Designing a minibinder against a Pseudanabaena DUF4253 protein, one design at a time

The target is a DUF4253 domain-containing protein from Pseudanabaena, and the binder is an 84-residue minibinder.

Target sequence: MDKYQVLRDTGTNAPNYDLETEDIINWLSKWDAQYGISIDNVEEDALDIFFLNLPEDLTELAIDIYKLCPDTIDQHFGCIGDLLEEMEASEQDIPENFQEFVKDIDFNDENYGFELLKRSLTLNKSVGLWWD
Starting binder sequence: SFLEEFEALYDELLDLVSDYGGRLRRRAALRAIRATLKAIKAYREAVENGEEEEDEEEEEALIKKLLDIIMDIQEYFTFNEPPQ

A model of the two together, with the target as the first chain:
């Protein structure tokens, strides 16, 4: 039984993005060859990926992650600017770990979400994927 | 009304963080955060446009509670840390 059988047994797919289970497995197999991966918390609409060997330049991986799961940027890392704007407007304190995470980010750069995704990859060696 | 919408969002977020059984689900949580930020932005635009009164104490208090919870959820997903 290969390590991707859990996705087949679970039925992990993303019909709204035209991704069948085998499409997702093909992406994961590519990343396994490039970086070495382990897979955890597999659900019908989500999974976690841990990377064993990340390159120094994460740009290609971050673009690949976006192609497979656009919501990593569109619903998560690319939305952090809106959250911080509302925190400021309401005079809410930003936690110190979050201040450090976003330090020196230019939130006027339309690609700031990719920078934050790369920081998260560096910090956690992992990414969570999910599809609506 | 905005107050009713904020109350509903607050209840949803409380349910997510109180009842997750050890793992918070990304789909439900990030959707709720997006809906909350959209609602707050709509409220502030309505105040700016004169459609709502600026100094509505109940709305502002609930917005602060909403932002506290969604910041905790963002920390959870950004740092792989539990919300508590």
């Amino acid at each position: 039984m290969d390590k991707y059988q859990v996705l087949r047994d679970t039925g992990t797919n993303a019909p709204n993005y035209d991704l069948e289970t085998e499409d997702i497995i093909n992406w994961l197999s590519k990343w396994d060859a490039q970086y070495g991966i382990s897979i955890d918390n597999v659900e019908e609409d989500a999974l976690d990926i841990f990377f064993l060997n990340l390159p120094e330049d994460l740009t290609e991986l971050a673009i690949d992650i976006y192609k497979l799961c656009p919501d990593t940027i569109d619903q998560h890392f690319g939305c952090i600017g809106d959250l911080l704007e509302e925190m400021e407007a309401s005079e809410q304190d930003i936690p110190e770990n979050f201040q450090e995470f976003v330090k020196d980010i230019d939130f006027n750069d339309e690609n700031y979400g990719f920078e934050l995704l790369k920081r998260s990859l560096t910090l956690n060696k992992s990414v969570g994927l999910w599809w609506d | 009304s905005f107050l009713e919408e904020f109350e509903a969002l607050y209840d949803e977020l409380l349910d997510l963080v109180s009842d997750y059984g050890g793992r918070l689900r990304r789909r439900a949580a990030l959707r709720a955060i997006r809906a909350t930020l959209k609602a707050i932005k709509a409220y502030r635009e309505a105040v700016e446009n004169g459609e709502e009164e600026e100094d509505e104490e109940e709305e502002e208090a609930l917005i602060k509670k909403l932002l506290d919870i969604i910041m905790d959820i963002q920390e959870y997903f950004t740092f792989n840390e539990p919300p508590q």

Everything below, structures and outcomes alike, comes from computational prediction; nothing here was measured in an assay.

The first design combined R26E + E60N + D68N + Q74E. In the starting binder, which is the first parent, R26 on helix 2 formed a salt bridge with target D48 and sat against G128 and W130. On helix 3, E60 only grazed S90, D68 hydrogen-bonded to Q92, and Q74 hydrogen-bonded to H76 while contacting L83 and F98. The four mutations together were predicted to leave the binder's hold on the target much looser than the parent's. The model didn't settle on a reliable pose, so there are no new contacts to read. R26E puts a negative charge where a positive one had faced D48, which probably hurt, but the other three can't be cleared. The parent stayed as it was.

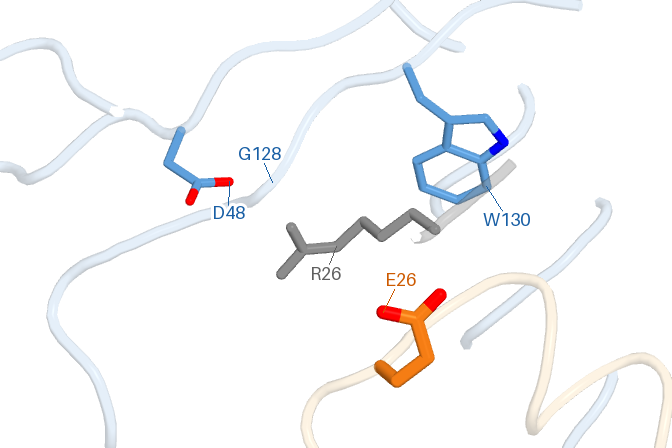
R26E on helix 2, laid onto the earlier design's pose, with the old side chain in gray, the new one in orange and target residues D48, G128 and W130 in blue. Dashes in these pictures mark polar contacts in a single prediction; the text goes by what most predictions agree on, which may be fewer bonds.

Next came R27W + L37I + K41Y + E75S. On helix 2, R27 made salt bridges with target D45 and D132 and lay against W130, L37 touched D82, L83 and E86, and K41 brushed E86. On helix 3, E75 contacted P95 and F98 and hydrogen-bonded to N97. Assessed as a set, this was predicted to underperform the parent by a wide margin. W27 kept W130 but, having no charge, lost both salt bridges. I37 had only a slight touch on E86, and Y41 and S75 held nothing steadily. The whole pose also shifted, so the blame can't be divided. The parent was kept.

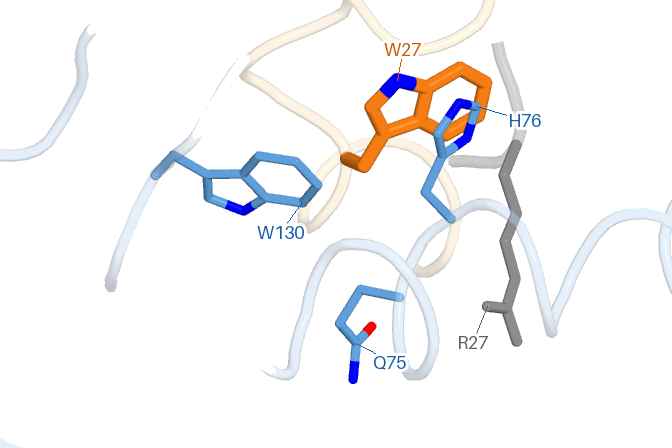
R27W on helix 2, with the old binder laid onto the new pose, near target residues Q75, H76 and W130.

The third design was a single mutation, K64E. K64 sits on helix 3, where it contacted target Q92 and its backbone hydrogen-bonded to the same residue. Swapping in glutamate was predicted to leave a weaker binder of the target. The listed contacts with Q92 were unchanged, so they don't explain the drop. Placing a negative charge near an acidic stretch of the target (E85, E86, E91) is a plausible reason. K64 stayed.

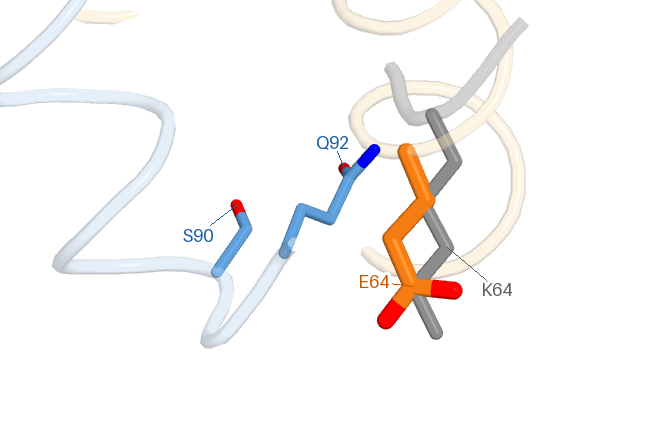
K64E on helix 3, with target residues S90 and Q92.

Then R25W + R26I + R34E + K41L, still on the starting binder. R25, in the loop before helix 2, had a salt bridge with target E43. R26 had its bridge to D48 and its contacts with G128 and W130, R34 lay against Q75, and K41 lightly touched E86. Under these four, predicted affinity for the target went down sharply. W25, I26 and L41 made no steady contact, while E34 still touched Q75 and hydrogen-bonded to it. L37 lost its contact with E86, and E75 its bond to N97. Removing positive charge from a binder facing so many acids is the likely common thread, though no single mutation is isolated. None was carried forward.

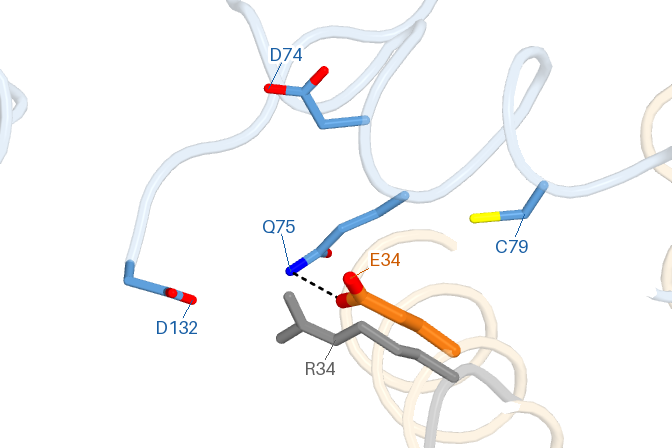
R34E on helix 2, with target residues D74, Q75, C79 and D132.

The fifth design was L37H + R44K + K64E + L67F. L37 touched target D82, L83 and E86. R44, further along helix 2, had a salt bridge with E86, a hydrogen bond to S90 and contact with A89. K64 held Q92 as before, and L67 on helix 3 lay against E86 and M87. With all four changed, the binder's predicted hold on the target was far looser than the parent's. No trustworthy pose came out. K64E had already looked harmful alone, and swapping greasy L37 for a more polar histidine may have added to it. The parent didn't change.

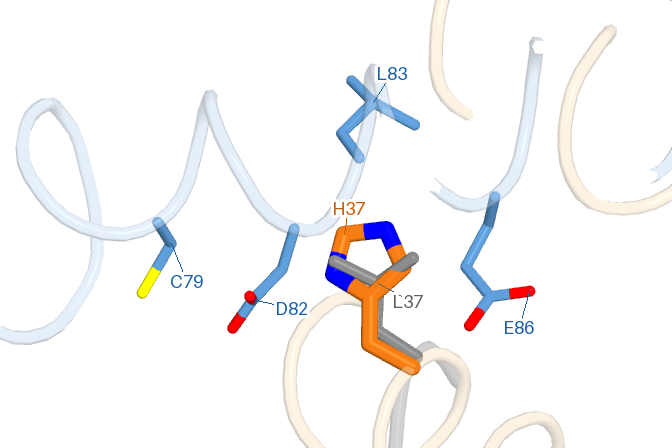
L37H on helix 2, laid onto the earlier design's pose, with target residues C79, D82, L83 and E86.

After that, R23L + R27H + L30Y + L67V. Loop residue R23 contacted target N41 and made salt bridges with E43 and D48. R27 bridged D45 and D132, L30 on helix 2 sat on H76 and W130, and L67 covered E86 and M87. This combination was predicted to fall far short of the parent. Again the model gave no dependable pose. R23L certainly removes a charge that had been paired with two acids, which is a reasonable suspect, but the set can't be untangled. All four were dropped.

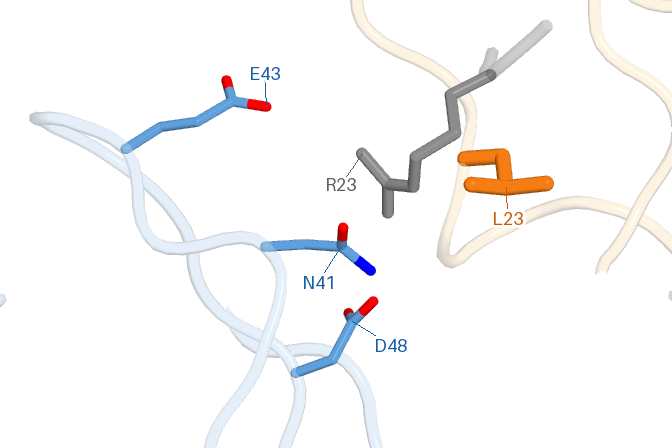
R23L in the loop before helix 2, laid onto the earlier design's pose, with target residues N41, E43 and D48.

F79S was tested alone. F79, near the end of helix 3, lay among target N97, F98, F101 and L123. Swapping in serine was predicted to leave a much weaker binder of the target. S79 had only a slight touch on N124, and E75 lost its hydrogen bond to N97. A small polar side chain can't fill the space a phenylalanine filled in a greasy patch, which probably accounts for the size of the drop. F79 stayed.

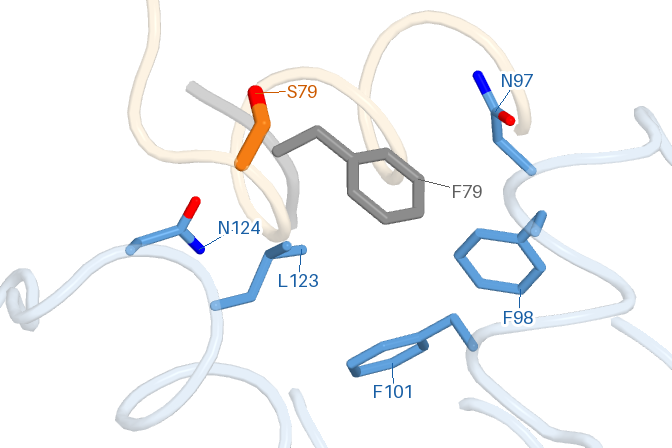
F79S on helix 3, with target residues N97, F98, F101, L123 and N124.

R34A was another single mutation. R34 is on helix 2, and its listed contact was with target Q75. Under R34A, predicted affinity for the target went down, though less drastically than with F79S. The alanine just grazed Q75. It is both shorter and uncharged, so lost contact and lost positive charge could each contribute. R34 was kept.

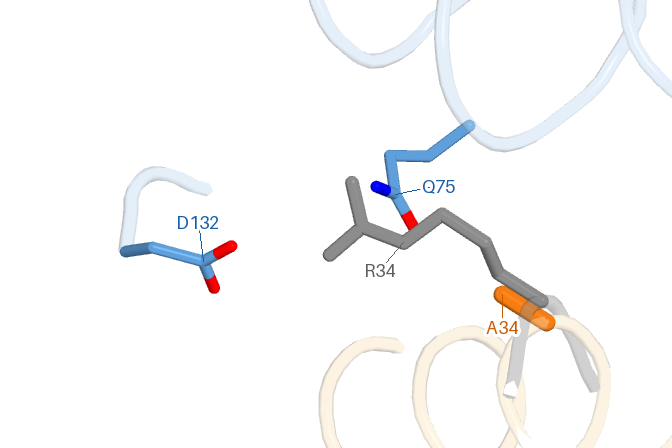
R34A on helix 2, with target residues Q75 and D132.

The ninth design was S1G + R25D + R27K + T78R. S1 made no steady contact. R25 bridged target E43, R27 bridged D45 and D132, and T78 on helix 3 contacted F101 while its backbone hydrogen-bonded to N124. Together these were predicted to leave the binder's hold much looser than the parent's. D25 lost E43, as expected when an acid faces an acid. K27 kept D45 and W130 and bonded to the backbone of W131, but lost D132. R78 touched F101 and L123 and kept the N124 bond. R26 also lost D48. R25D is the likeliest culprit, but that is an inference. The parent carried on.

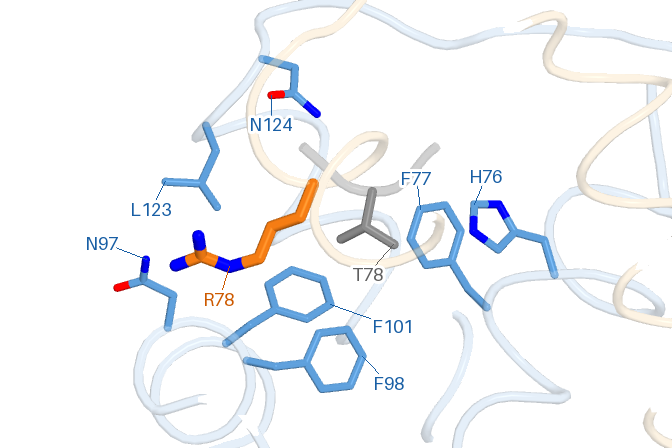
T78R on helix 3, with target residues H76, F77, N97, F98, F101, L123 and N124.

Next, L30V + K41F + K64L + D68H. L30 sat on target H76 and W130, K41 brushed E86, K64 held Q92 by side chain contact and a backbone hydrogen bond, and D68 hydrogen-bonded to Q92. This set was predicted to do far worse than the parent. V30 kept both its neighbors and F41 reached D82, but L64 lost the backbone bond and H68 made no steady contact. Around them, R26 lost its bridge to D48 and R27 its bridge to D132, though R27 picked up E43. Weaker anchoring at Q92 may be part of it. Nothing was carried forward.

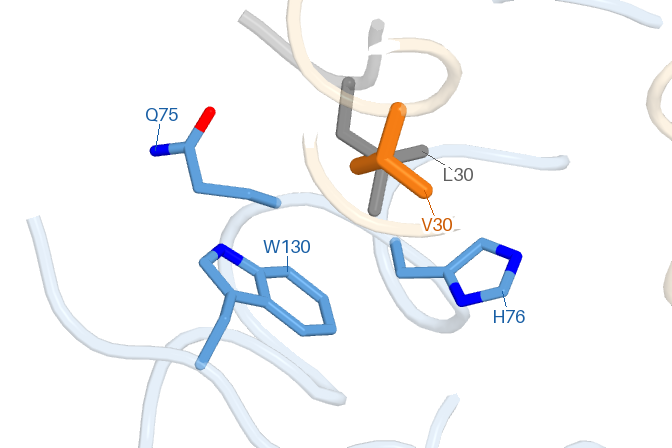
L30V on helix 2, with target residues Q75, H76 and W130.

R31N came alone. R31, on helix 2, lay against target D132. Swapping in asparagine was predicted to leave a weaker binder of the target. N31 lost D132 and only skimmed Q75, and E75 lost its bond to N97. Asparagine is shorter and has no charge to offer an aspartate, which fits the result. R31 stayed.

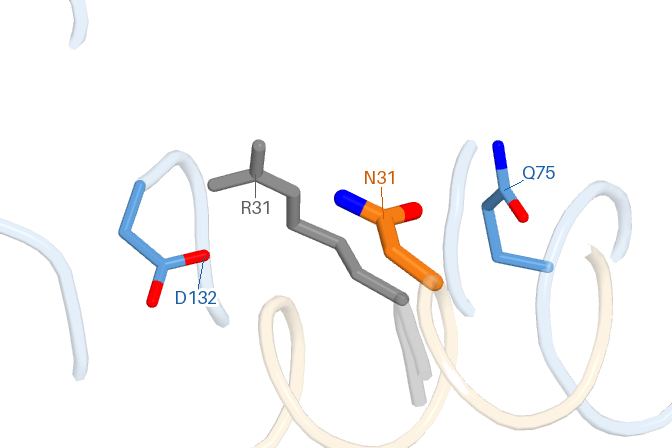
R31N on helix 2, with target residues Q75 and D132.

The twelfth design was R25E + R27Q + L67Q + F79H. R25 bridged target E43, R27 bridged D45 and D132, L67 covered E86 and M87, and F79 sat among N97, F98, F101 and L123. Under this set, predicted affinity for the target went down a long way, with no pose worth reading. Two arginines lost their charge and two greasy side chains became more polar, so there are several possible causes and no way to rank them. The starting binder was still the parent.

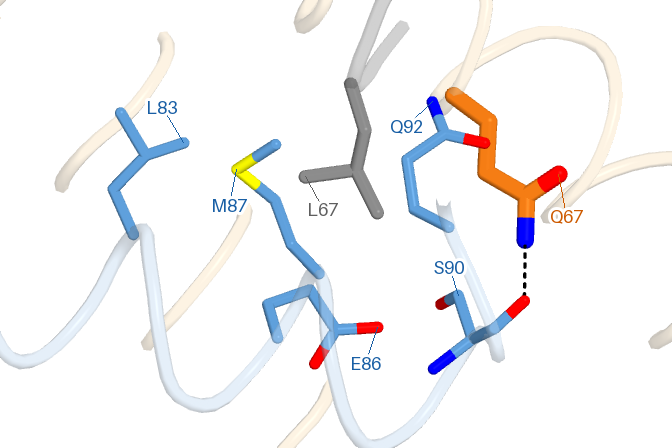
L67Q on helix 3, with target residues L83, E86, M87, S90 and Q92.

L30F was a single mutation at the helix 2 position where leucine touched target H76 and W130. The phenylalanine was predicted to give the binder a tighter hold on the target than the parent. F30 kept H76 and W130 and added Q75, while R27 lost its contact with W130 and L37 its contact with D82. The larger aromatic side chain probably covers more of this patch, enough to outweigh those losses. L30F was kept, and this design became the new parent.

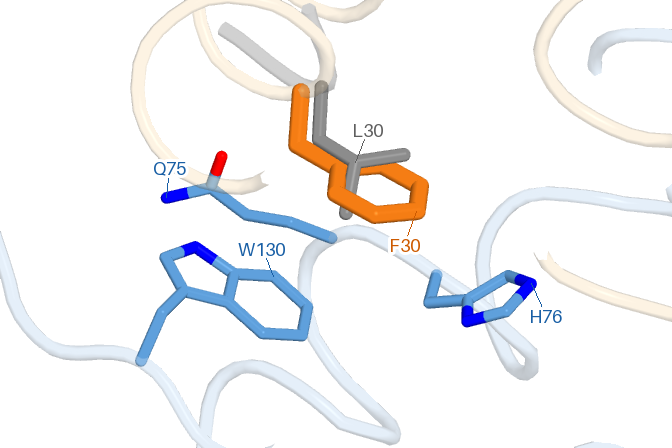
L30F on helix 2, with target residues Q75, H76 and W130.

On that new parent came R26E + F30Y + R31E + F77Y. R26 bridged target D48 and touched G128 and W130, F30 had its three contacts, R31 now bridged D132, and the binder's own F77 on helix 3 grazed H76. Assessed together, they were predicted to underperform the parent badly, with no reliable pose. Two arginines facing aspartates became glutamates, so charge repulsion is the likely main problem. F30Y can't be judged separately. The parent kept F30.

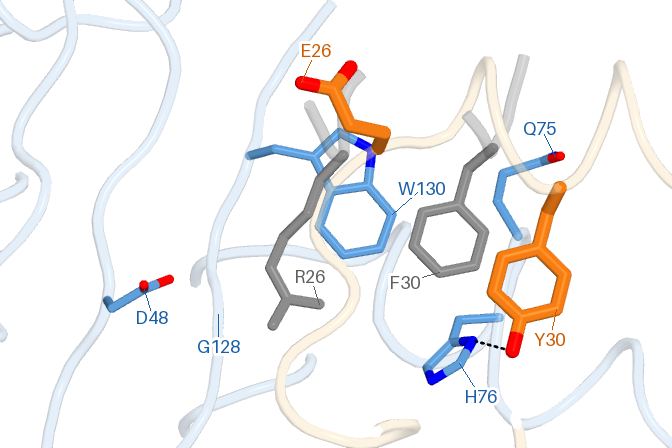
F30Y and R26E on helix 2, with target residues D48, Q75, H76, G128 and W130.

Then R34T + I40N + Q74Y + F77Y. R34 lay against target Q75, I40 on helix 2 against E86, Q74 hydrogen-bonded to H76 and touched L83 and F98, and the binder's F77 grazed H76. Swapping in all four was predicted to leave a weaker binder of the target. T34 hydrogen-bonded to Q75, N40 kept E86, and Y74 gained I80 and a bond to the backbone of Q75. Y77 changed little. Elsewhere, K41 lost a salt bridge with D82 and R44 its bond to S90. Losing R34's charge fits the earlier R34A result, but the gains at Y74 show that more contacts needn't mean a better prediction. The parent stayed.

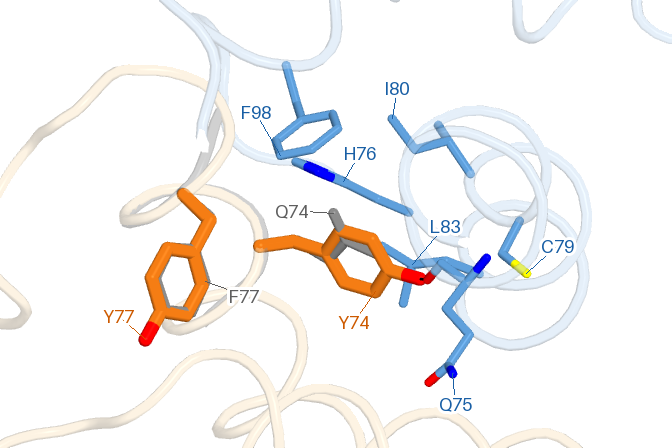
Q74Y and F77Y on helix 3, with target residues Q75, H76, C79, I80, L83 and F98.

R27K was then tried alone. In this parent R27 bridged target D45 and D132. Under R27K, predicted affinity for the target held steady. K27 kept the D45 bridge and touched W130 but lost D132. R26 lost its bridge to D48, while L67 gained Q92. Lysine keeps the positive charge, which is probably why little changed. With no predicted gain, the parent kept R27.

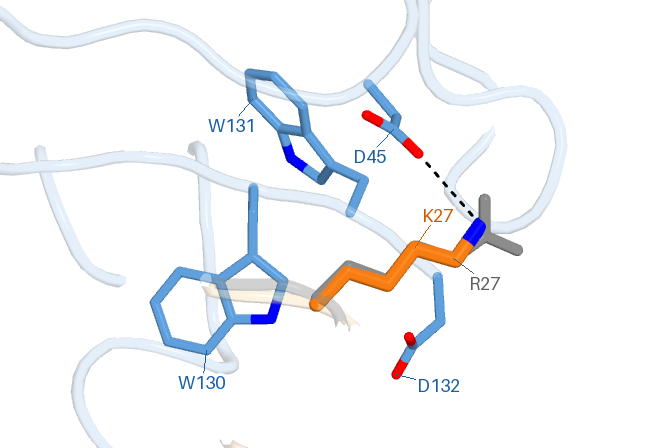
R27K on helix 2, with target residues D45, W130, W131 and D132.

The last design was K41R + Y43F + K64R + T78I. K41 now had a salt bridge with target D82, Y43 on helix 2 made no steady contact, K64 held Q92, and T78 touched F98 and F101, hydrogen-bonded to H76 and made its backbone bond to N124. Together these were predicted to leave the binder's hold tighter than the parent's. R41 bridged both D82 and E85. R64 kept Q92 and added S90, including a hydrogen bond to its backbone. I78 gave up H76 but gained the target's F77 and kept its backbone bond. F43 still touched nothing. Longer reach toward acids and a greasier side chain among phenylalanines both make sense, but the credit is shared. All four were carried forward.

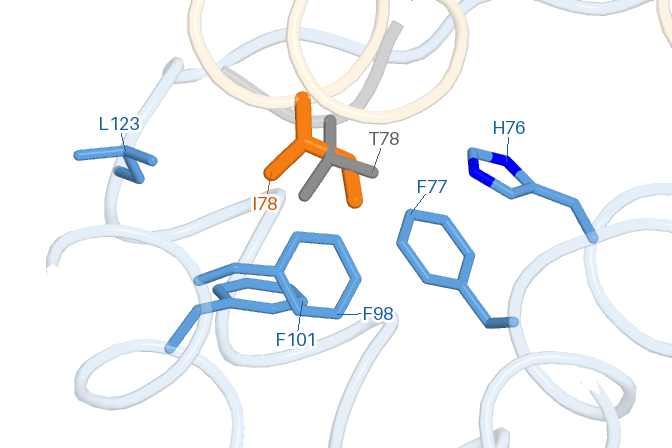
T78I on helix 3, with target residues H76, F77, F98, F101 and L123.

That makes this last design the best overall by prediction, with L30F, K41R, Y43F, K64R and T78I added to the start.

Final binder sequence: SFLEEFEALYDELLDLVSDYGGRLRRRAAFRAIRATLKAIRAFREAVENGEEEEDEEEEEALIRKLLDIIMDIQEYFIFNEPPQ

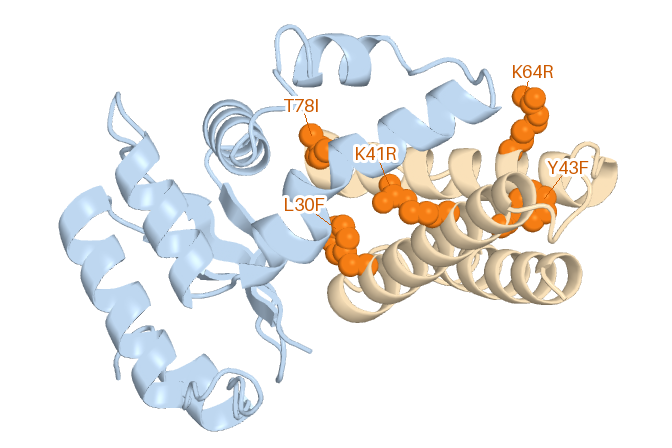
The whole final complex, with the target in pale blue, the binder in pale orange and the side chains that differ from the start shown as orange spheres.

So what does this target want? The predictions favor a positively charged face on the loop and helix 2. R23, R25, R27 and R31 face E43, D45, D48 and D132, while R41 and R44 face D82, E85 and E86. Keep these basic, and avoid acids there. Lysine looked acceptable at 27 when tested alone. R34 also seems worth keeping, even though its listed contact is only Q75. R26 lies against G128 and W130, and both sets that made it glutamate did very badly, though always in company.

Position 30 favors phenylalanine over leucine. Tyrosine and valine appeared there only in losing combinations, so they remain unresolved. On helix 3, keep F79 large and greasy, since serine was costly by itself. Isoleucine at 78 suits the nearby phenylalanines, though it was only tested alongside other changes. At 64, a basic residue looks right and glutamate looks wrong. L37, L67 and M71 fill the greasy contacts around L83 and M87, and polar swaps at 37 and 67 appeared only in sets that fared much worse. Q74, D68 and E75 add polar contacts with H76, Q92 and N97, but no design tested them alone, so treat those as sensible defaults and not as rules.